Side-chain replacements in a nanobody against a ChrR-like cupin

The target is a ChrR-like cupin domain-containing protein from Streptosporangiales.

Target sequence: MITHMPRDLEWHPYTIPGSAPQVELARLRANRETGSFLALVRFPAGWARPGSGHYRCGEEFTVLEGELQVSGVTYRAGDAAWIPAGRERHDSRSDAGAMALAWFSGPAEWVPAPG

Starting nanobody, numbered sequentially along the chain: QLQLVESGGGLVQPGGSLRLSCEASGSISIPDAMAWYRQAPGKQRELVAWITSDGGTIYADSVKGRFTISRDNAKNTVYLQMNSLRPEDTAIYYCAAFRYDYFGSKEHWGKGTPVTVSS

Modelled complex:
């Protein structure tokens, strides 16, 4: 059970597939059997994943701070999204930076759309 | 334990070509994805090209039509063919490899190979 955010979370650089620059990621929970995980993600200003593609797993995220754009939609603090496995998205970015809570229902494998 | 060794960088004139190679060693299985990133002085590291084990690719807009990523899964090697090179392509080019697991993806980075495009 997670009831509050610990002050000594282990943050590490992490490359979201197909994107740059690296984000900072702190994992809150992971399941070895399903490959699912819950994490805090800190997007630096200028982060982007250009182009189209999908994850093989589902993703749910809530923006906690800043702004995140996905497929032309801007998510601000308090906004949330659920993107089912296989659902195509395009042009993810965070121009000013963001922090989000993200849950992935399995390993976060990115499949780029054919060019 | 996965190790990445880049080669093929160097000095080249504008309009020239280079072919970068990166061999992955120290693992039984091939990486799920491999990529080339680059970092110029004073700039953030940026994606150049990405390739999946199935051959799916991503290119940065600045290199489309000039650069080609390819991989040889039997040799665990990724290549970057760089044609029509420009001075703004000057950077350290880093090879990266990714395996997807229950923590998202594990990533490994090479030490980089410098590319300078200058008259």
């Amino acid at each position: 059970m997670i009831t509050h955010m610990p002050r000594d979370l282990e943050w590490h650089p992490y490359t979201i597939p197909g994107s740059a620059p690296q984000v900072e990621l702190a994992r809150l929970r992971a399941n070895r059997e399903t490959g699912s995980f819950l994490a805090l993600v800190r997007f630096p200003a200028g982060w982007a994943r250009p182009g189209s593609g999908h994850y093989r797993c589902g993703e749910e995220f809530t923006v906690l701070e800043g702004e995140l754009q996905v497929s032309g939609v801007t998510y601000r603090a308090g906004d949330a999204a659920w993107i089912p496995a296989g659902r195509e998205r395009h042009d993810s970015r965070s121009d000013a930076g963001a922090m989000a809570l993200a849950w992935f229902s399995g390993p976060a494998e990115w499949v780029p759309a054919p060019g | 334990q996965l190790q990445l060794v880049e080669s093929g960088g160097g000095l080249v004139q504008p309009g020239g070509s280079l072919r970068l190679s990166c061999e992955a060693s120290g693992s039984i299985s091939i990486p799920d994805a491999m990529a080339w990133y680059r970092q110029a002085p004073g700039k953030q590291r940026e994606l150049v090209a990405w390739i999946t084990s199935d051959g799916g690719t991503i290119y940065a807009d600045s290199v489309k039509g000039r650069f080609t990523i390819s991989r040889d899964n039997a040799k665990n090697t990724v290549y970057l063919q760089m044609n029509s090179l420009r001075p703004e392509d000057t950077a350290i080019y880093y090879c990266a490899a990714f395996r997807y697991d229950y923590f998202g993806s594990k990533e490994h980075w090479g030490k980089g190979t410098p590319v300078t495009v200058s008259s």

All structures and outcomes here are computed, not measured, and real binding may differ.

Does the Y100K+S105I mutant, altered twice in CDR3, gain or lose predicted affinity compared with its parent, the starting nanobody?

Result: It is predicted to lose a great deal. In the parent, Tyr100 rests against target Pro17, Ala108 and Glu109, and the Ser105 backbone hydrogen-bonds to target Tyr14. The mutant cannot be placed reliably on the target, and neither replacement can be blamed alone.

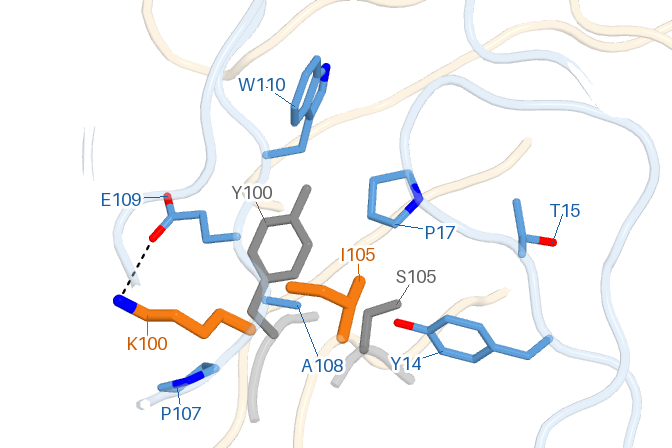
Y100K+S105I, with old side chains gray, new ones orange and target residues, including Tyr14, Pro17 and Glu109, blue. Throughout, dashed lines are the polar contacts of just the one model drawn; the text counts only contacts that most of the models share.

Does Y100F affect how the nanobody is expected to bind?

Result: It seems to: predicted binding weakens. Phenylalanine keeps the ring against target Pro17 and Glu109 but loses Ala108. The tyrosine hydroxyl may help seat an aromatic ring beside this partly polar loop.

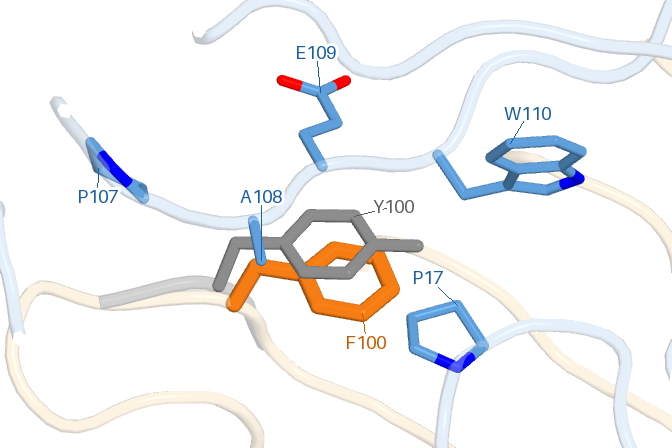
Y100F with target Pro17 and Pro107 through Trp110.

Should we expect S105F to boost binding?

Result: No, expect a decline. Phenylalanine lies against target Tyr14 and Pro17, but the backbone hydrogen bond to Tyr14 disappears. The bulky ring probably displaces the main chain, costing more than the added packing returns.

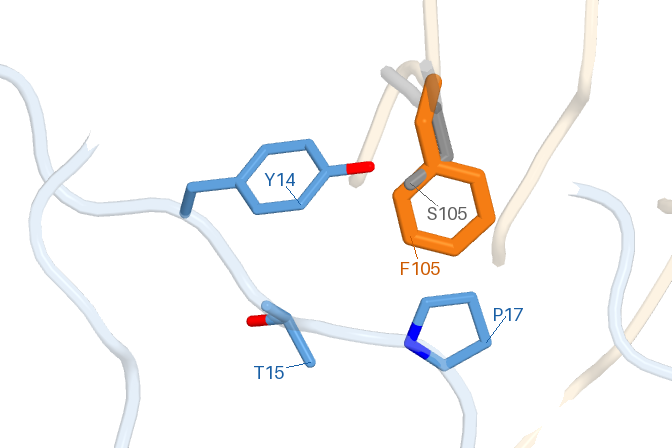
S105F with target Tyr14, Thr15 and Pro17.

Does the W50H mutant, altered in CDR2, gain or lose modelled affinity?

Result: It loses affinity in the model. Histidine still touches target Pro17 and Gly18 and adds a hydrogen bond to the Gly18 backbone. Binder Leu47 and Ile58 also reach target Pro50, and binder Phe98 reaches Pro17. Despite these gains, tryptophan's broad face apparently covers the proline-glycine stretch better than a small polar ring.

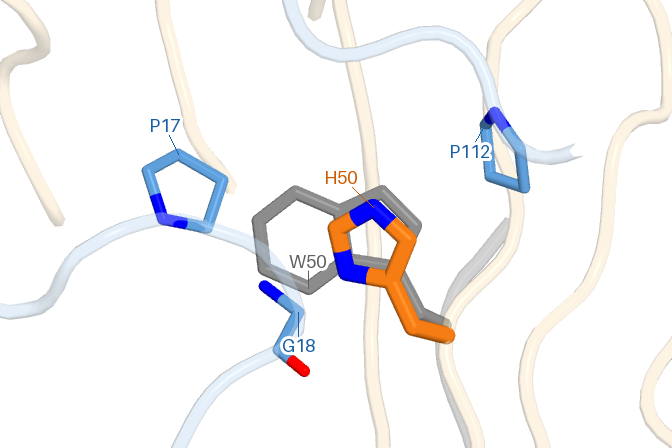
W50H with target Pro17, Gly18 and Pro112.

Does W50V+F103W, spanning CDR2 and CDR3, affect predicted binding?

Result: It seems to: computed binding weakens sharply. The parent's Trp50 covers target Pro17 and Gly18, while its Phe103 meets target Arg27 and Ala30 and makes a backbone hydrogen bond to Arg27. No dependable complex emerges for the mutant. Removing one ring could leave a gap and enlarging the other could cause crowding, but the effects cannot be separated.

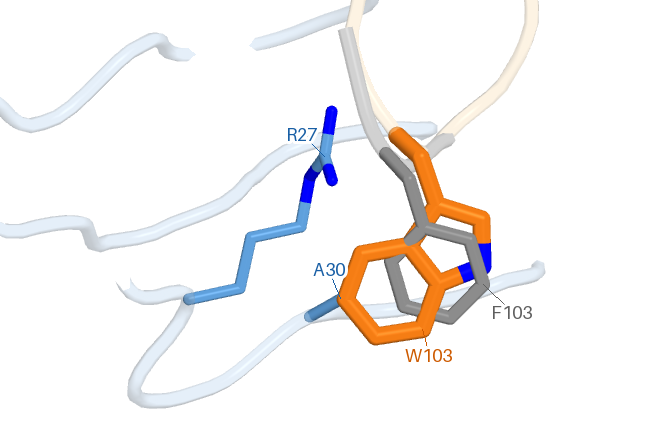
F103W with target Arg27 and Ala30.

Should we expect G56S, in CDR2, to strengthen binding?

Result: No, a decline is predicted. Glycine only grazes target Pro112, whereas serine sits against it. Closer contact need not help: the binder's loop may need glycine's small size or backbone freedom.

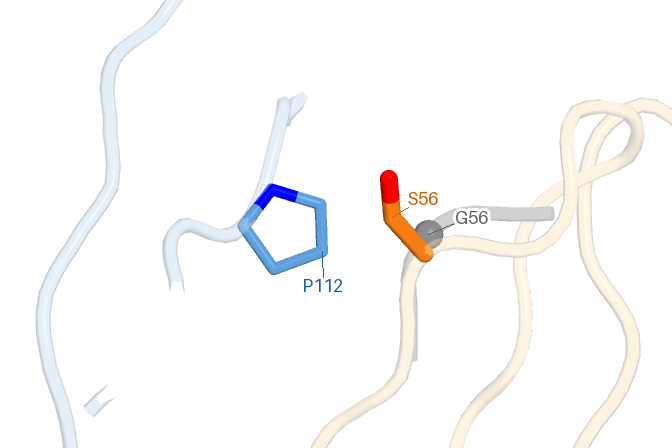
G56S with target Pro112.

Does the Y100L mutant gain or lose predicted affinity relative to the parent?

Result: Neither; predicted affinity is roughly conserved, and the parent stays. Leucine keeps target Glu109 and trades Pro17 and Ala108 for Pro107. Binder Asp54 gains a salt bridge to target Arg56, binder Tyr102 shifts from target Gly35 to Ala30, and binder Phe103 loses its hydrogen bond to target Arg27. These changes may cancel, letting a nonaromatic side chain manage without the hydroxyl.

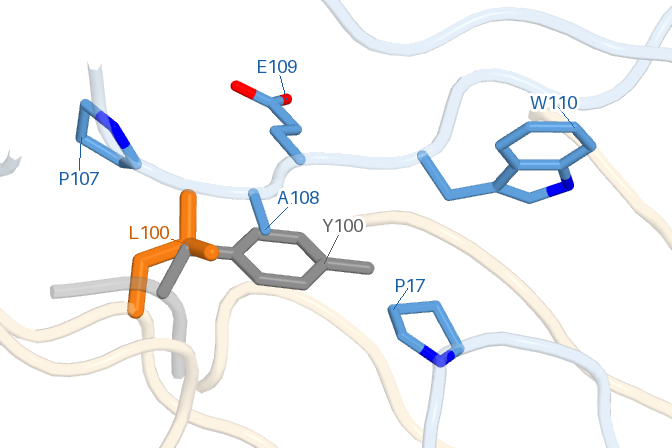
Y100L with target Pro17 and Pro107 through Trp110.

Does K106T, in CDR3, affect modelled binding?

Result: It seems to: modelled binding improves, and this mutant becomes the parent. Neither lysine nor threonine makes lasting contact with the target, so contacts do not explain the gain. A beta-branched residue might steady the loop between binder Ser105 and Glu107.

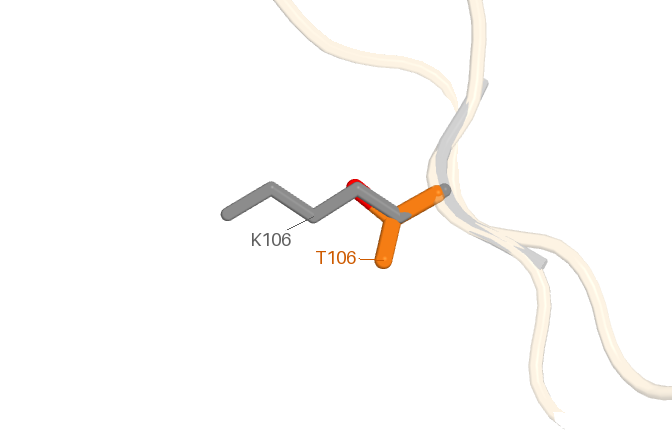
K106T, with no target residue near enough to show.

Should we expect G56A to boost the new parent's binding?

Result: No, expect it to fall. Like serine, alanine turns a glancing contact with target Pro112 into a firmer one. A polar and a nonpolar replacement now share an outcome, suggesting that even a small side chain is unwelcome here.

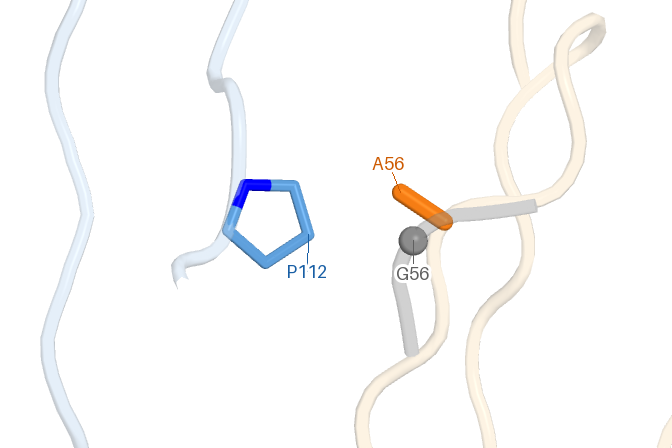
G56A with target Pro112.

Does the S53K+D101E mutant, altered in CDR2 and CDR3, gain or lose computed affinity?

Result: It gains computed affinity, and both replacements join K106T in the parent. Position 53 has no stable target contact before or after, and Glu101 only brushes target Gly35 and Pro107, as aspartate does. The contacts offer no explanation, and neither replacement can take the credit alone.

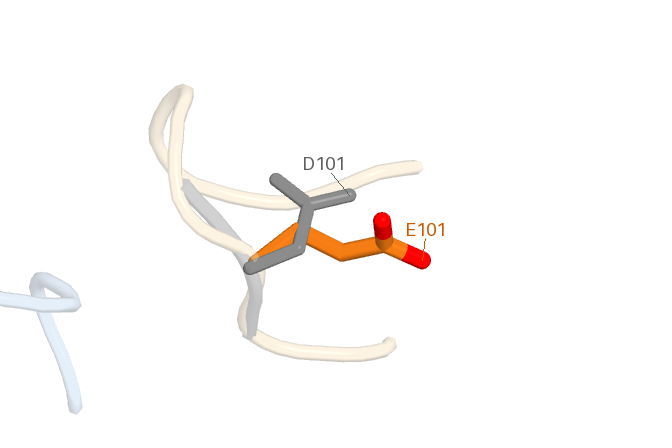
D101E, with no target residue close enough to draw.

Does T57S+Y100F, in CDR2 and CDR3, affect predicted binding?

Result: It seems to: predicted binding weakens greatly. Position 57 loses its faint contacts with target Pro112 and Ala113, while Phe100 retains target Pro17, Ala108 and Glu109. Y100F is unfavorable alone in the starting nanobody and may contribute, but such small contact changes hardly account for so large a drop.

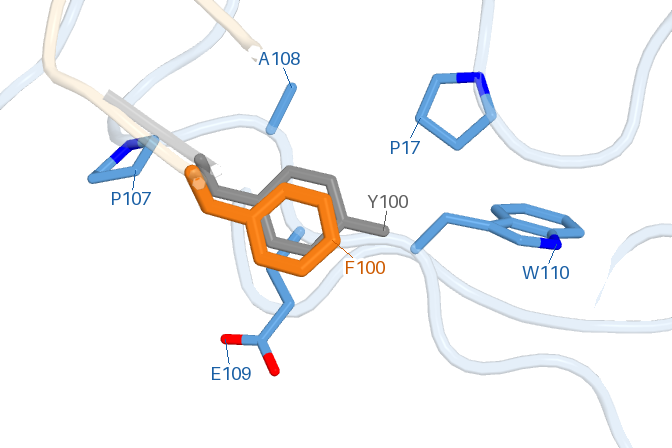
Y100F with target residues including Pro17, Ala108 and Glu109.

Should we expect Y102F+E107D, both in CDR3, to boost binding?

Result: No, expect a steep decline. Tyr102 touches target Ala30, Arg32 and Gly35 and hydrogen-bonds to Arg32; phenylalanine keeps only the packing against Arg32. Asp107 preserves glutamate's hydrogen bonds to the target Thr15 and Gln22 side chains, but loses the bond to the Thr15 backbone and the packing against Tyr14 and Thr15. Both the missing hydroxyl and the shorter reach could matter.

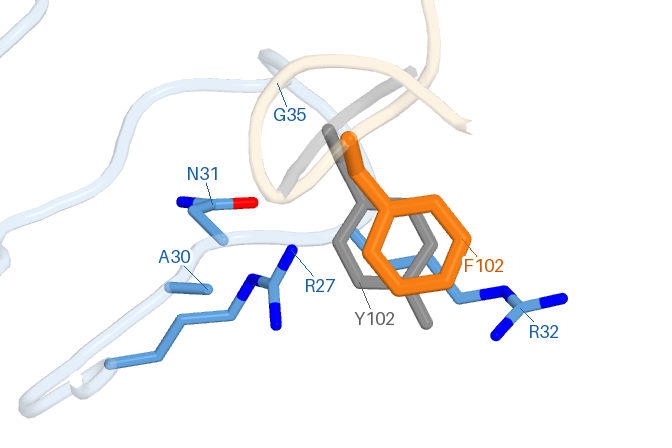
Y102F with target Arg27, Ala30, Asn31, Arg32 and Gly35.

Does the I58F mutant, altered in CDR2, gain or lose predicted affinity?

Result: It is predicted to lose affinity. Isoleucine rests on target Pro112, and phenylalanine extends to target Pro50 and Gly51 as well. The wider contact does not explain the loss, though a rigid ring may fit less comfortably than a compact branched chain.

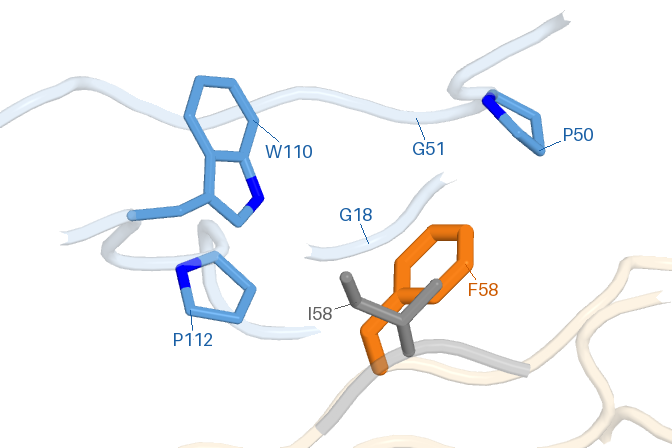
I58F with target residues including Pro50, Gly51 and Pro112.

Does Y100F alone affect the current parent's modelled binding?

Result: It seems to: binding weakens in the model. Contacts with target Pro17, Ala108 and Glu109 all persist, so losing Ala108 cannot be the general explanation. The drop is smaller than with T57S+Y100F on this same parent, suggesting that T57S adds to the cost in that pair.

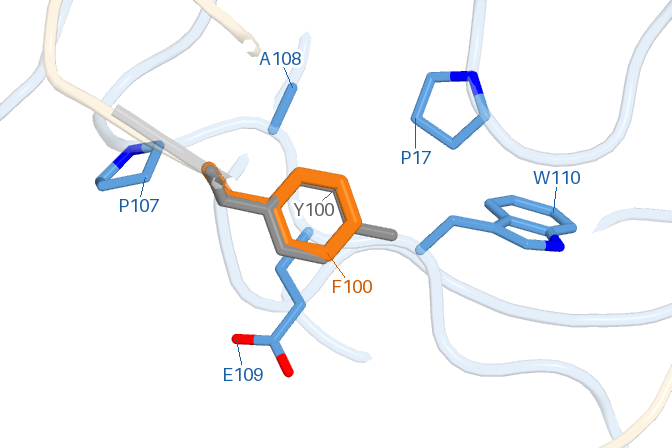
Y100F with target Pro17 and Pro107 through Trp110.

Should we expect A33D, in CDR1, to boost binding?

Result: Yes, a boost is predicted, and A33D passes into the parent. Neither alanine nor aspartate holds a consistent contact with the target. An effect on loop shape or longer-range electrostatics is possible, but the contacts leave the cause open.

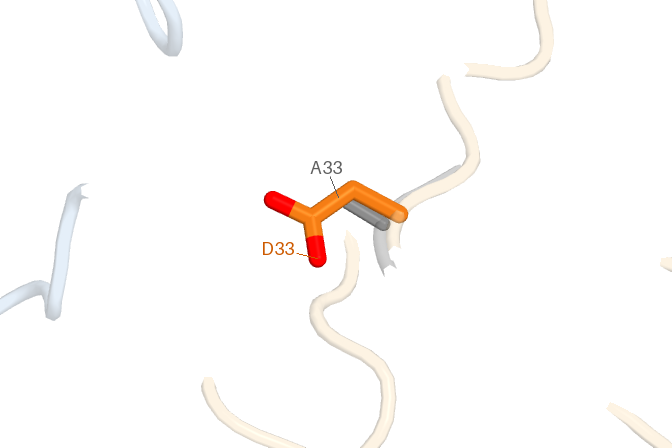
A33D, with no target residue near enough to show.

Does the G104V mutant, altered in CDR3, gain or lose computed affinity?

Result: Its computed affinity falls. Glycine skims target Tyr14 and Phe37, while valine presses against both, plus Leu25 and Arg27. Binder Phe103 gains target Arg32 but loses its backbone hydrogen bond to Arg27, and binder Tyr102 leaves target Ala30 and Gly35. Valine appears to fill a largely hydrophobic patch at the price of dislodging its neighbors.

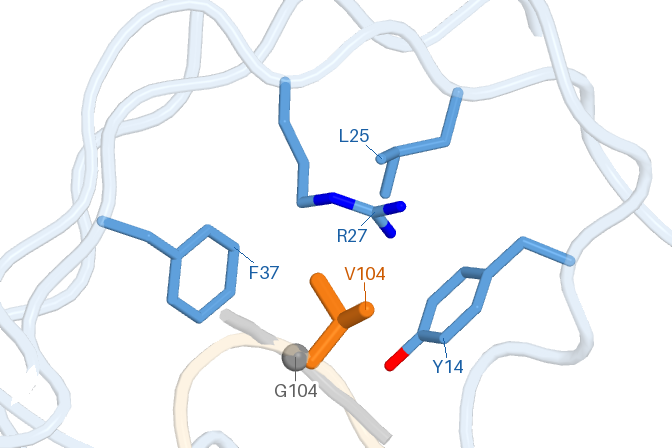
G104V with target Tyr14, Leu25, Arg27 and Phe37.

Does T57V affect predicted binding?

Result: It doesn't appear to, and the parent is kept. Threonine and valine have similar shapes, and each makes only marginal contact with target Pro112. The hydroxyl seems dispensable; given the earlier pair containing T57S, the branched shape may matter more.

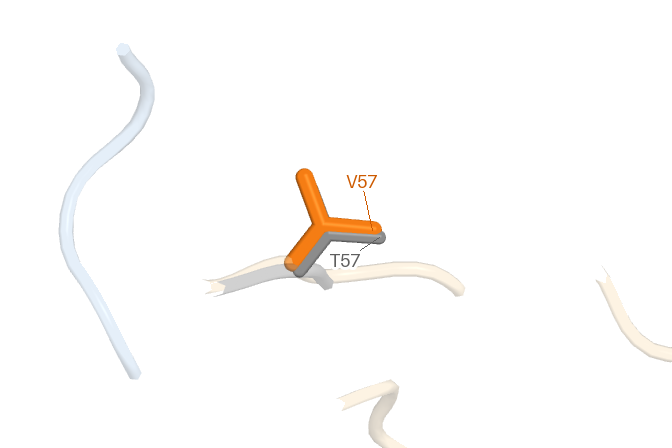
T57V, with no target residue close enough to draw.

Should we expect I58T+E101V, in CDR2 and CDR3, to strengthen binding?

Result: No, expect a decline. The smaller, more polar threonine gives up most of isoleucine's contact with target Pro112, while position 101 remains at the fringe of target Pro107. Lost hydrophobic packing is a plausible cause, but removing the charge at 101 may also count.

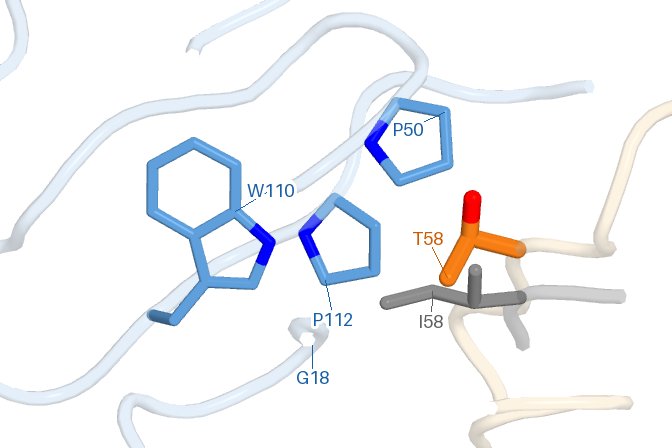
I58T with target Gly18, Pro50, Trp110 and Pro112.

The best design overall carries A33D+S53K+D101E+K106T and is predicted to bind far better than the starting nanobody.

Final sequence: QLQLVESGGGLVQPGGSLRLSCEASGSISIPDDMAWYRQAPGKQRELVAWITKDGGTIYADSVKGRFTISRDNAKNTVYLQMNSLRPEDTAIYYCAAFRYEYFGSTEHWGKGTPVTVSS

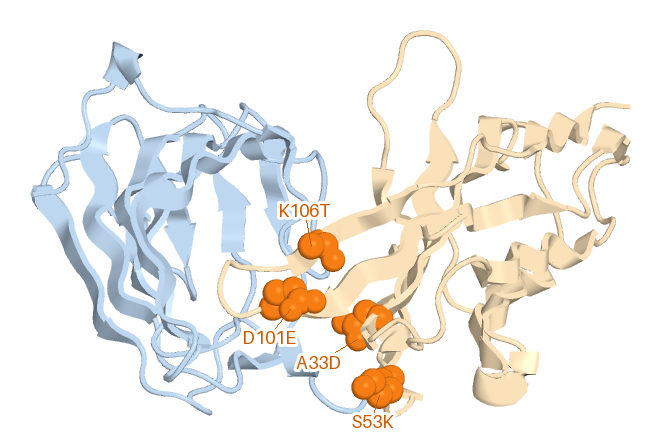
The final complex, with the target pale blue, the binder pale orange and side chains that differ from the start as orange spheres.

Against this target, the predictions favor a binder that covers the stretch from Tyr14 to Ala20 with both packing and hydrogen bonds. Binder Trp50 supplies a broad ring over target Pro17 and Gly18, supported along that stretch by binder Tyr37, Leu47 and Phe98. A small Ser105 hydrogen-bonds to target Tyr14, and a long, acidic Glu107 reaches target Thr15 and Gln22.

Elsewhere they favor tyrosine at binder position 100, where leucine is tolerated in the starting nanobody but phenylalanine is not. The aromatic Tyr102 and Phe103 cover the target from Arg27 to Gly35, and the branched Thr52 and Ile58 meet target Pro112. In the final model, binder Asp54 forms a salt bridge with target Arg56, although it also lies near the like-charged Glu109.

The predictions disfavor replacing binder Gly56 or Gly104, putting phenylalanine at 58 or 105, and shrinking Trp50. Added contacts often accompany weaker predicted binding, including where a backbone hydrogen bond is lost. The predicted gains all come from CDR positions with little or no target contact, with the main contact residues left in place.